Mutations in a minibinder designed against a Penicillium HPt domain

The target is an HPt domain-containing protein from Penicillium.

Target sequence: MEKNELNIKLKGVLDMTVFSQLLEMDEEEDRKSSSTALYGFIERGQEKVDYMEIALSKRDFVSLIFKSESLQQCAAALGFRKFHESCENIERVGAMMSIHGEVAEAIEMFRLTLIKEEIGNLNDSLLSARTAINSFYKDSS

Starting binder sequence: GPPTLREQLEVMQKNPEKIPSDFLFVLADVIYNRLHQRNELKPSPELDKFFAEKKALWRSGKFAKLPDAEKKAIAKEQIRRLLEGIK

Structure prediction before any mutation:
Amino acid sequence: MEKNELNIKLKGVLDMTVFSQLLEMDEEEDRKSSSTALYGFIERGQEKVDYMEIALSKRDFVSLIFKSESLQQCAAALGFRKFHESCENIERVGAMMSIHGEVAEAIEMFRLTLIKEEIGNLNDSLLSARTAINSFYKDSS
Amino acid sequence: GPPTLREQLEVMQKNPEKIPSDFLFVLADVIYNRLHQRNELKPSPELDKFFAEKKALWRSGKFAKLPDAEKKAIAKEQIRRLLEGIK
Repeated sequence: MEKNELNIKLKGVLDMTVFSQLLEMDEEEDRKSSSTALYGFIERGQEKVDYMEIALSKRDFVSLIFKSESLQQCAAALGFRKFHESCENIERVGAMMSIHGEVAEAIEMFRLTLIKEEIGNLNDSLLSARTAINSFYKDSS
Repeated sequence: GPPTLREQLEVMQKNPEKIPSDFLFVLADVIYNRLHQRNELKPSPELDKFFAEKKALWRSGKFAKLPDAEKKAIAKEQIRRLLEGIK
């Protein structure tokens, strides 16, 4: 992959300032610290996103919010900007109080639709991140 | 099937007094993020600045302290601008 094309793909999934700082913490020879952190997040993130899909199917917003919150800080620390934004949206929409009255059913169904779409964005972000990061570490080794 | 983002905005526009103000605000903000991500909004720096300012107001905790009428007015303006801005 061309260096410029790789840089564009990385910028699409990572905050490059944060990523550069993470790379500076590596020992010179093998990039183990940065790669372990990023791949570890992707694996643990995928497990939590899968749990969030189950929680949504049960309308278990408490579990949804806890999983989303647990991922937000790590995503921000590692520079997964789009992932962090989707987690924030899930938290905000999931934390809303239930409503009653004439429009309650329509709004509740829309809340579920929005959260389902954000979970889809989390999955897409993990896939895009793995692809770009695989290319980076493969070319760097 | 599930409602489109435009259809949901129209429900919100027609029924703003039936939806808690904080809820209406958050829904409008998340819909903006989605439309923007999907490239379904006409380019508008003014729209983007408006939503960035209101998101900052929410994140700071200052939105929660506003009078309810002001919260509702902000949410109604979010919805109006989104409906005008959709490609």

Every structure and binding outcome described here comes from computational prediction, with no experimental measurement.

The first design carries p.Leu27Asn in binder helix 2, where the leucine rests against target Phe110. It is predicted to bind far more weakly than the starting binder, which remains the parent sequence. No reliable binding pose emerges. A polar amide is probably a poor substitute for a hydrocarbon side chain beside this aromatic ring.

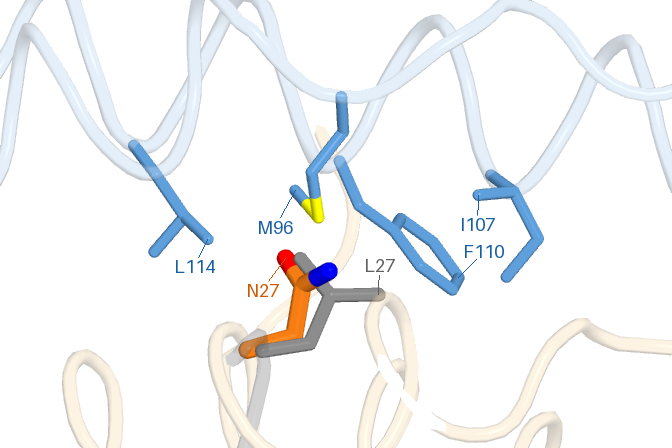
The site of p.Leu27Asn near target Met96, Ile107, Phe110 and Leu114, with the old side chain gray, the new one orange and target residues blue. Each close-up shows one of several predicted models, with close polar atoms joined by dashes; the text goes by what most predictions agree on, which may be fewer bonds.

In helix 3, p.Arg59Ala replaces an arginine that forms a salt bridge with target Glu88. Predicted affinity is lower, and the mutation is dropped. Alanine makes no consistent contact with the target, suggesting that the long, positive side chain contributes by reaching the glutamate.

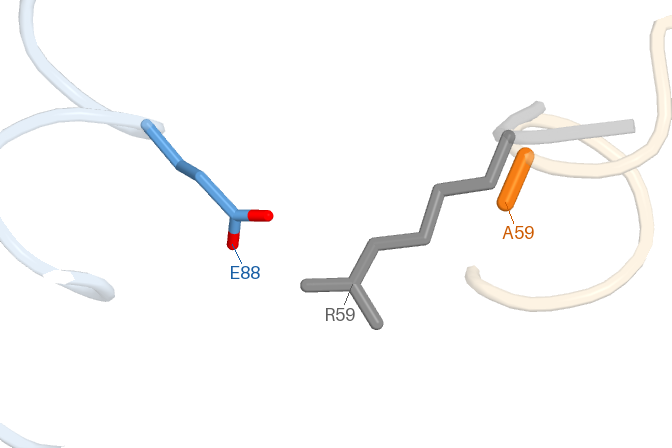
Binder p.Arg59Ala with target Glu88.

The next design combines p.Arg34Lys and p.Gln37Arg in helix 2. Arg34 lies against target Glu117 and forms salt bridges with it and Glu118, while Gln37 hydrogen-bonds to target Asn121. The modelled interface deteriorates, and the pair is not kept. Lys34 preserves the salt bridges and adds packing with target Leu114, while Arg37 leans on Asn121 and hydrogen-bonds to target Ser86 and Ser125. These contacts offer no clear explanation for the decline.

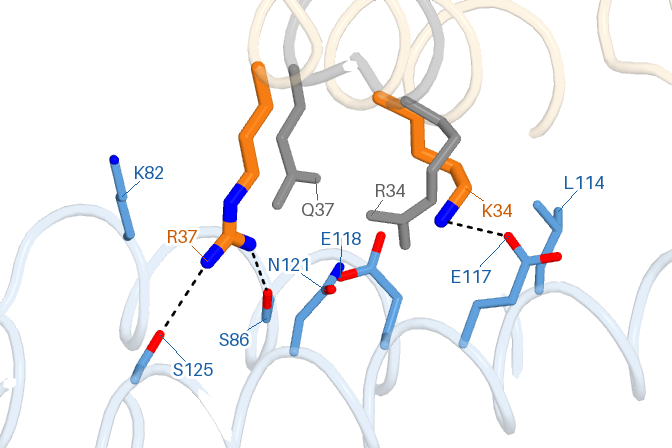
Binder p.Arg34Lys and p.Gln37Arg with target Ser86, Leu114, Glu117, Glu118, Asn121 and Ser125.

In helix 1, p.Gln8Met alters a residue that contacts target Phe110. This design is predicted to bind more tightly and becomes the parent sequence. Met8 touches target Ala106 and Ile107 as well as Phe110, and binder Pro2, Pro3 and Val11 gain contacts with target Met109, Ala106 and Val103, respectively. A flexible, nonpolar chain probably suits this hydrophobic surface better than an amide does.

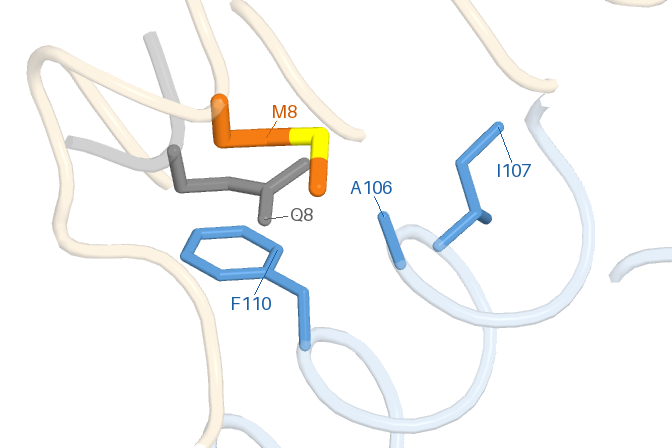
Binder p.Gln8Met with target Ala106, Ile107 and Phe110.

Binder Asp29, in helix 2, forms a salt bridge with target Arg92. With p.Asp29Ser, predicted affinity is lower, so the aspartate stays. Serine still hydrogen-bonds to Arg92, but this neutral interaction apparently cannot replace the particular pairing that aspartate makes. Elsewhere, binder Ile19 gains contact with target Val103, and binder Lys55 no longer sits close to the similarly charged Arg92.

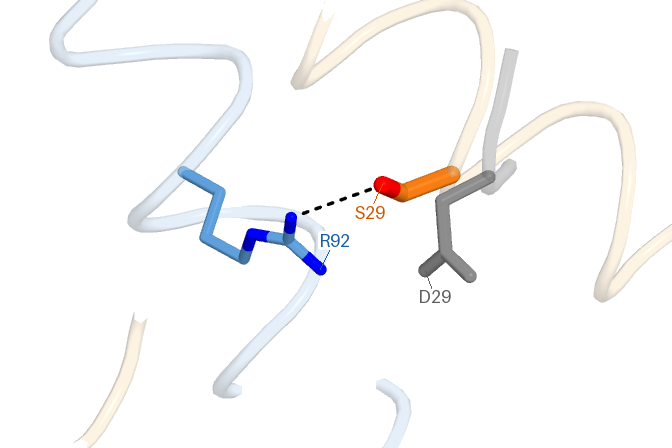
Binder p.Asp29Ser with target Arg92.

The mutation p.Arg34Lys is next made alone, at the arginine that pairs with target Glu117 and Glu118. Predicted affinity is essentially unchanged, and the parent sequence is retained. Lysine keeps the salt bridges and lies against target Leu114 and Glu117. This points to p.Gln37Arg as the likelier cause of the earlier decline, although the parent sequence has since changed.

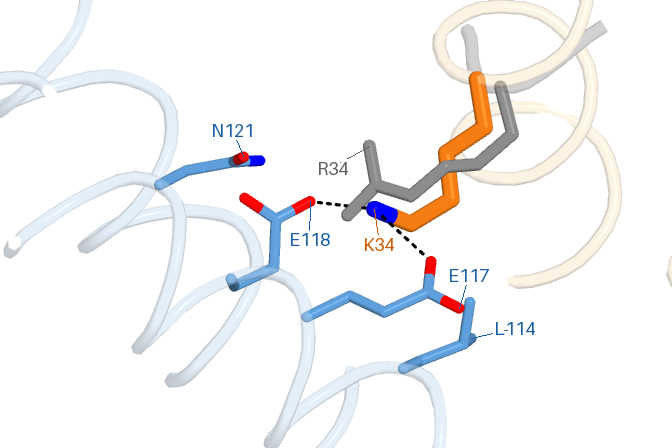
Binder p.Arg34Lys with target Leu114, Glu117, Glu118 and Asn121.

The mutation p.Asp29Glu lengthens the acidic partner of target Arg92 by one methylene group. The design is predicted to bind more weakly and is set aside. The salt bridge persists, and binder Lys55 again ceases to lie near Arg92, so the contacts alone do not explain the result. The shorter, less flexible aspartate may hold the arginine in a more favorable geometry.

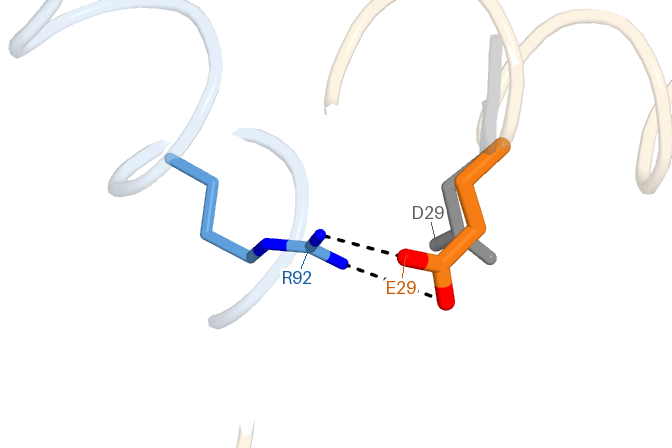
Binder p.Asp29Glu with target Arg92.

In helix 1, p.Leu5Phe puts an aromatic ring in place of a leucine that touches target Phe110. The modelled interface is about as good as before, and leucine is kept. Phe5 meets the same target residue, so the larger side chain seems to be accommodated without adding useful packing.

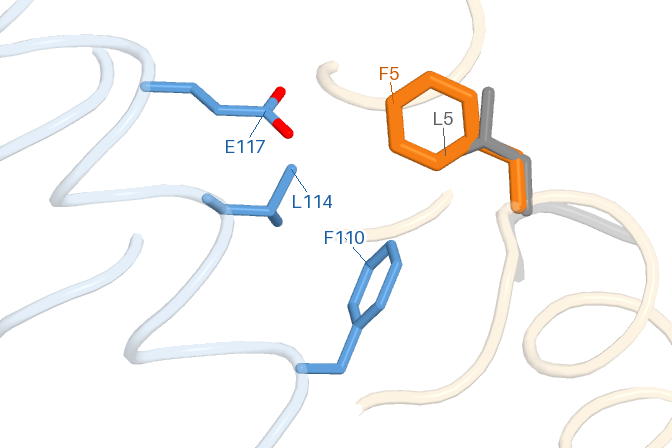
Binder p.Leu5Phe with target Phe110, Leu114 and Glu117.

In the binder's N-terminal loop, p.Pro2Met replaces a proline that rests on target Met109. The modelled interface improves, making this design the new parent sequence. Met2 contacts target Thr113. Binder Pro3 shifts from target Ala106 to Met109, binder Met8 trades Ala106 for target Thr113 and Leu114, and binder Leu5 leaves target Phe110. The gain may come from this repositioning along the target helix as much as from the new side chain itself.

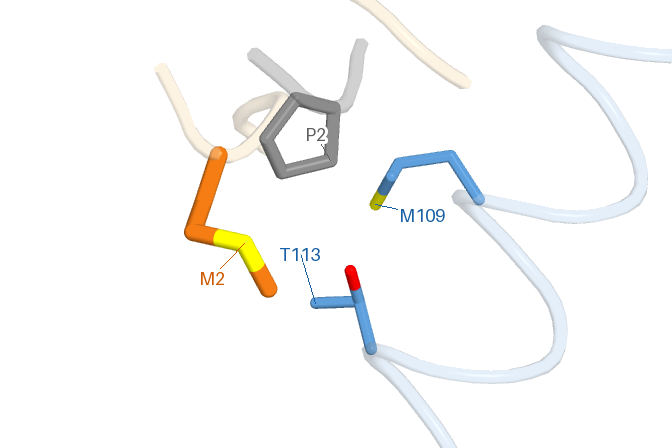
Binder p.Pro2Met with target Met109 and Thr113.

The neighboring binder residue, Pro3, now lies against target Met109 and Phe110. The design with p.Pro3Thr shows little change in predicted affinity and is not adopted. Threonine keeps the Phe110 contact but loses Met109, which suggests that neither that contact nor the proline ring is essential here.

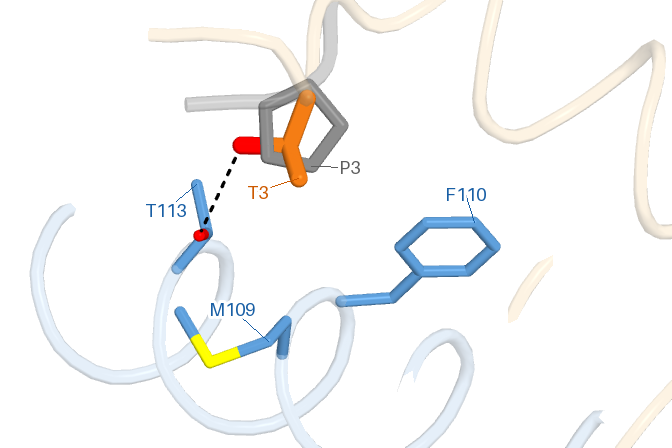
Binder p.Pro3Thr with target Met109, Phe110 and Thr113.

Arginine enters at two positions with p.Met2Arg and p.Val30Arg. Met2 touches target Thr113, while Val30, in helix 2, sits against target Asn89, Val93 and Leu114. This design is predicted to bind much more weakly and is discarded. It yields no dependable pose. A long, charged side chain may fit badly in the compact, partly hydrophobic site of Val30, but the effects of the two mutations cannot be separated.

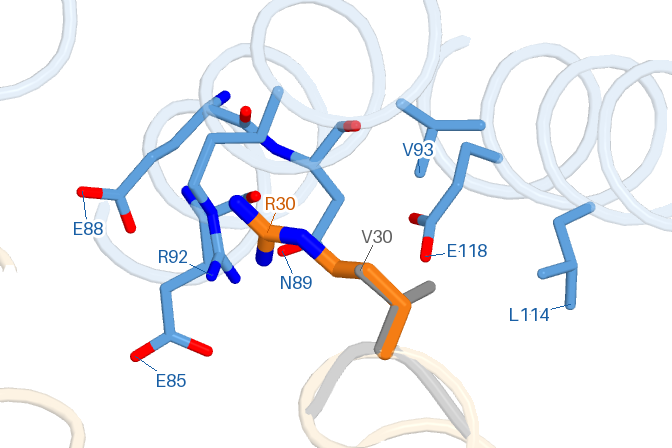
Binder p.Val30Arg, with the variant superimposed on the parent sequence's pose, near target Asn89, Arg92, Val93 and Leu114.

Another design pairs p.Phe23Tyr with p.Asp29Pro, both in helix 2. Phe23 packs against target Met96, Ile107 and Arg111, and Asp29 pairs with target Arg92. The modelled interface deteriorates sharply, and neither mutation is carried forward. Tyr23 contacts target Met96, Met97, Ile99 and Ile107 and hydrogen-bonds to the Met97 backbone, whereas Pro29 has no stable target contact. The binder's N-terminal contacts also rearrange. Proline removes the salt bridge and tends to distort helices, making it a plausible cause, though tyrosine may contribute.

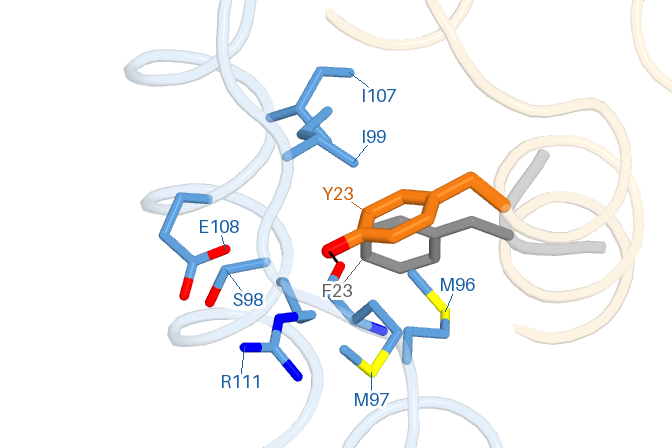
Binder p.Phe23Tyr with target Met96, Met97, Ile99, Ile107 and Arg111.

The mutation p.Asp22Glu extends a helix 2 residue that only grazes target Met96. Predicted affinity is lower, so the parent sequence stands. Glutamate makes the same marginal contact, leaving the result unexplained by the interface.

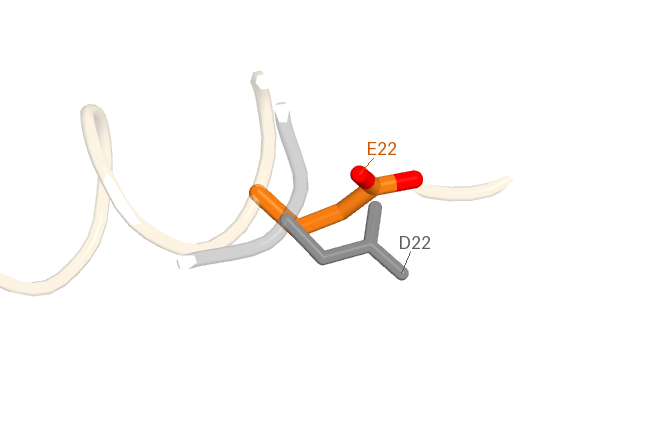
Binder p.Asp22Glu, with no target residue near enough to be shown.

With p.Pro3Tyr, a phenolic ring replaces the loop proline that touches target Met109 and Phe110. The design is predicted to bind more weakly and is not retained. Tyr3 contacts target Ala106 instead. Binder Met8 loses target Thr113 and Leu114, and binder Val30 loses target Val93, although binder Arg34 gains packing with target Glu118. The loss of hydrophobic contacts beyond the mutated site may account for the decline.

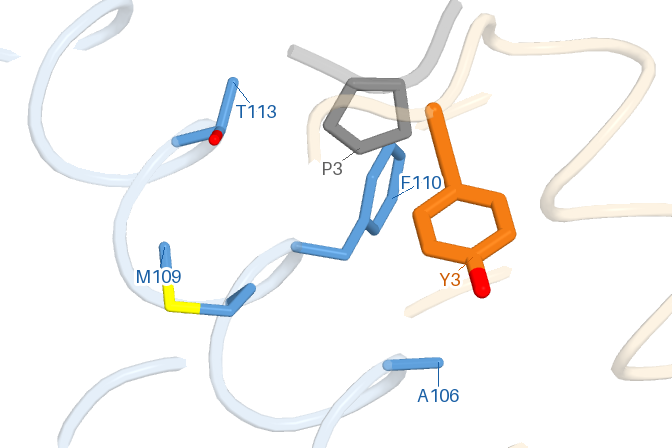
Binder p.Pro3Tyr with target Ala106, Met109, Phe110 and Thr113.

In helix 2, p.Val26Ile and p.Arg34Leu are introduced together. Val26 contacts target Arg92, Val93 and Met96, while Arg34 lies against target Glu117 and forms salt bridges with it and Glu118. Predicted affinity is higher, and the design becomes the parent sequence. Ile26 packs against Arg92 alone, and Leu34 against Glu117 without any salt bridge. Binder Phe23 exchanges target Ile107 and Arg111 for Met97, and binder Leu27 moves from Ile107 to Met96. Nonpolar packing along the stems of charged target side chains may help, but neither mutation can be credited separately. The salt bridges at position 34 appear dispensable in this combination.

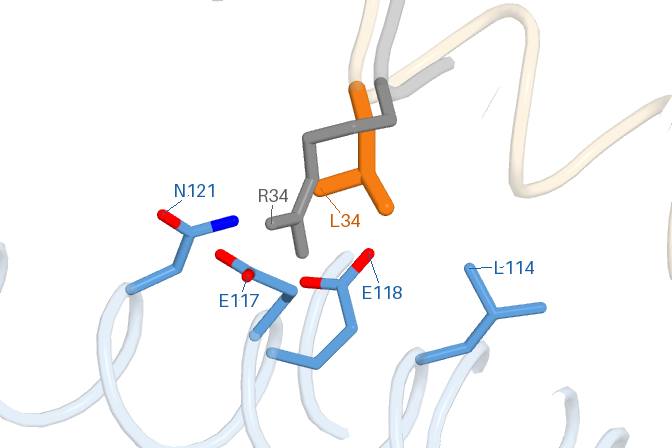
Binder p.Arg34Leu with target Leu114, Glu117, Glu118 and Asn121.

The mutation p.Phe23Glu places an acid where the binder's ring now meets target Met96, Met97 and Ile99. Predicted affinity stays about level, and phenylalanine remains. Glu23 keeps the Met96 contact and hydrogen-bonds to the backbone of Met97, while binder Ile26 regains Met96. These interactions may offset the lost ring packing, and the target loop seems able to accept a polar partner.

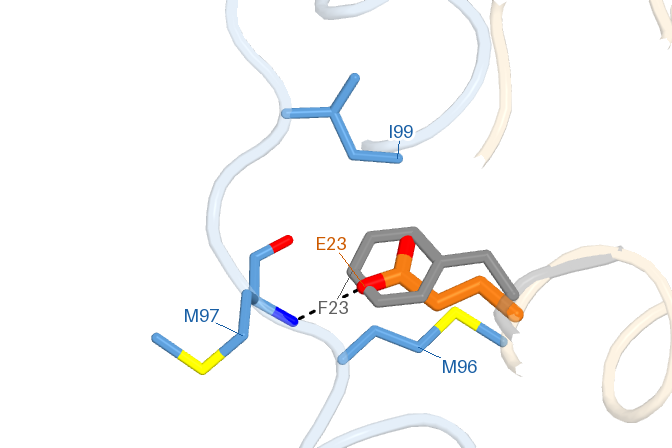
Binder p.Phe23Glu with target Met96, Met97 and Ile99.

In helix 1, p.Met8Phe replaces the methionine lying against target Phe110, Thr113 and Leu114. Predicted affinity is far lower, and the mutation is rejected. Phe8 retains Phe110 and Leu114 but loses Thr113. Binder Trp58 also loses target Glu88, while binder Met2 gains target Met109. Hydrophobicity alone seems insufficient here, as a rigid ring may be unable to follow the surface the way methionine does.

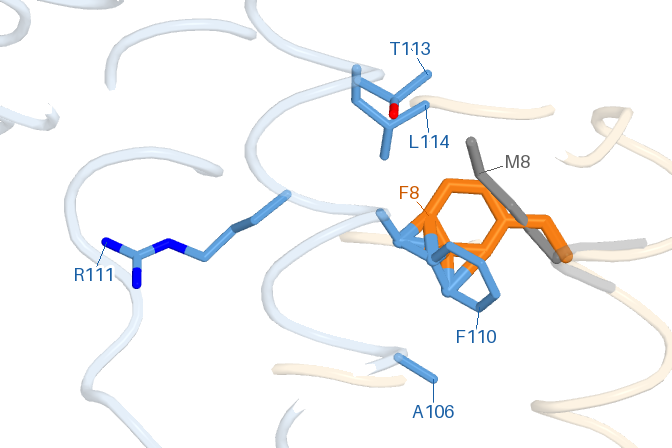
Binder p.Met8Phe with target Phe110, Thr113 and Leu114.

The mutation p.Pro3Phe again changes the proline beside target Met109 and Phe110. The modelled interface is comparable to that of the parent sequence, which is kept. Phe3 preserves both contacts and adds target Ala106, but binder Met2 loses target Thr113, so gain and loss may cancel. Ring size alone therefore seems not to explain the tyrosine result, although the parent sequences differ.

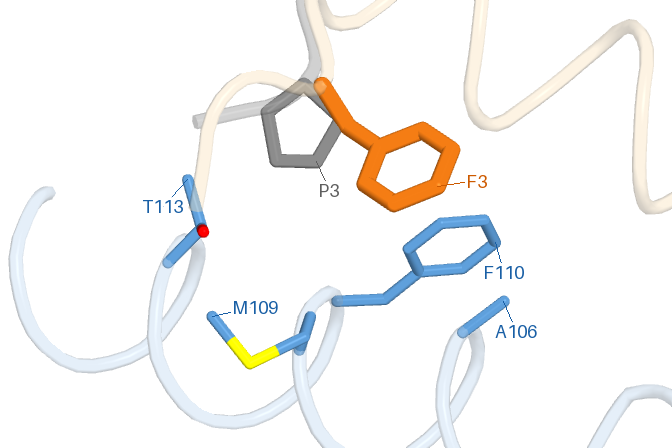
Binder p.Pro3Phe with target Ala106, Met109, Phe110 and Thr113.

The best design overall carries p.Pro2Met, p.Gln8Met, p.Val26Ile and p.Arg34Leu. It is predicted to bind far more tightly than the starting binder, and its interface is modelled with confidence.

Final binder sequence: GMPTLREMLEVMQKNPEKIPSDFLFILADVIYNLLHQRNELKPSPELDKFFAEKKALWRSGKFAKLPDAEKKAIAKEQIRRLLEGIK

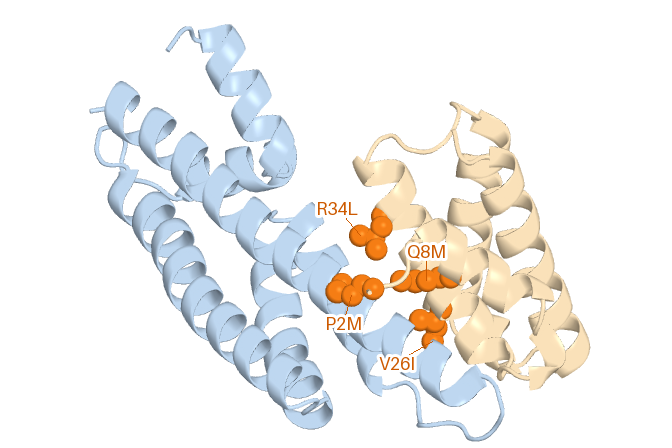
The final complex, with the target pale blue, the binder pale orange and side chains that differ from the start shown as orange spheres.

The predictions favor a binder that covers the largely hydrophobic surface formed by target Val93, Met96, Met109, Phe110, Thr113 and Leu114. Methionine is preferred at binder positions 2 and 8, and leucine at 27, while Val30 and Ile31 complete the packing around target Leu114. Ile26 and Leu34 are favored as a pair, lying against target Arg92 and Glu117. Around this surface, the predictions favor keeping binder Asp29 opposite target Arg92, Arg59 opposite Glu88 and, less certainly, Gln37 opposite Asn121. Binder Lys18, Arg38 and Lys55 form salt bridges with target Glu102, Glu117 and Glu85 in the model, but their contributions are untested. Binder positions 3, 5 and 23 tolerate some substitutions without predicted gain.

The predictions most strongly disfavor asparagine at binder position 27, phenylalanine at 8, and the combinations of Arg2 with Arg30 and of Tyr23 with Pro29. They also argue against tyrosine at 3, removing the arginine at 59, and replacing Asp22 or Asp29, even with glutamate.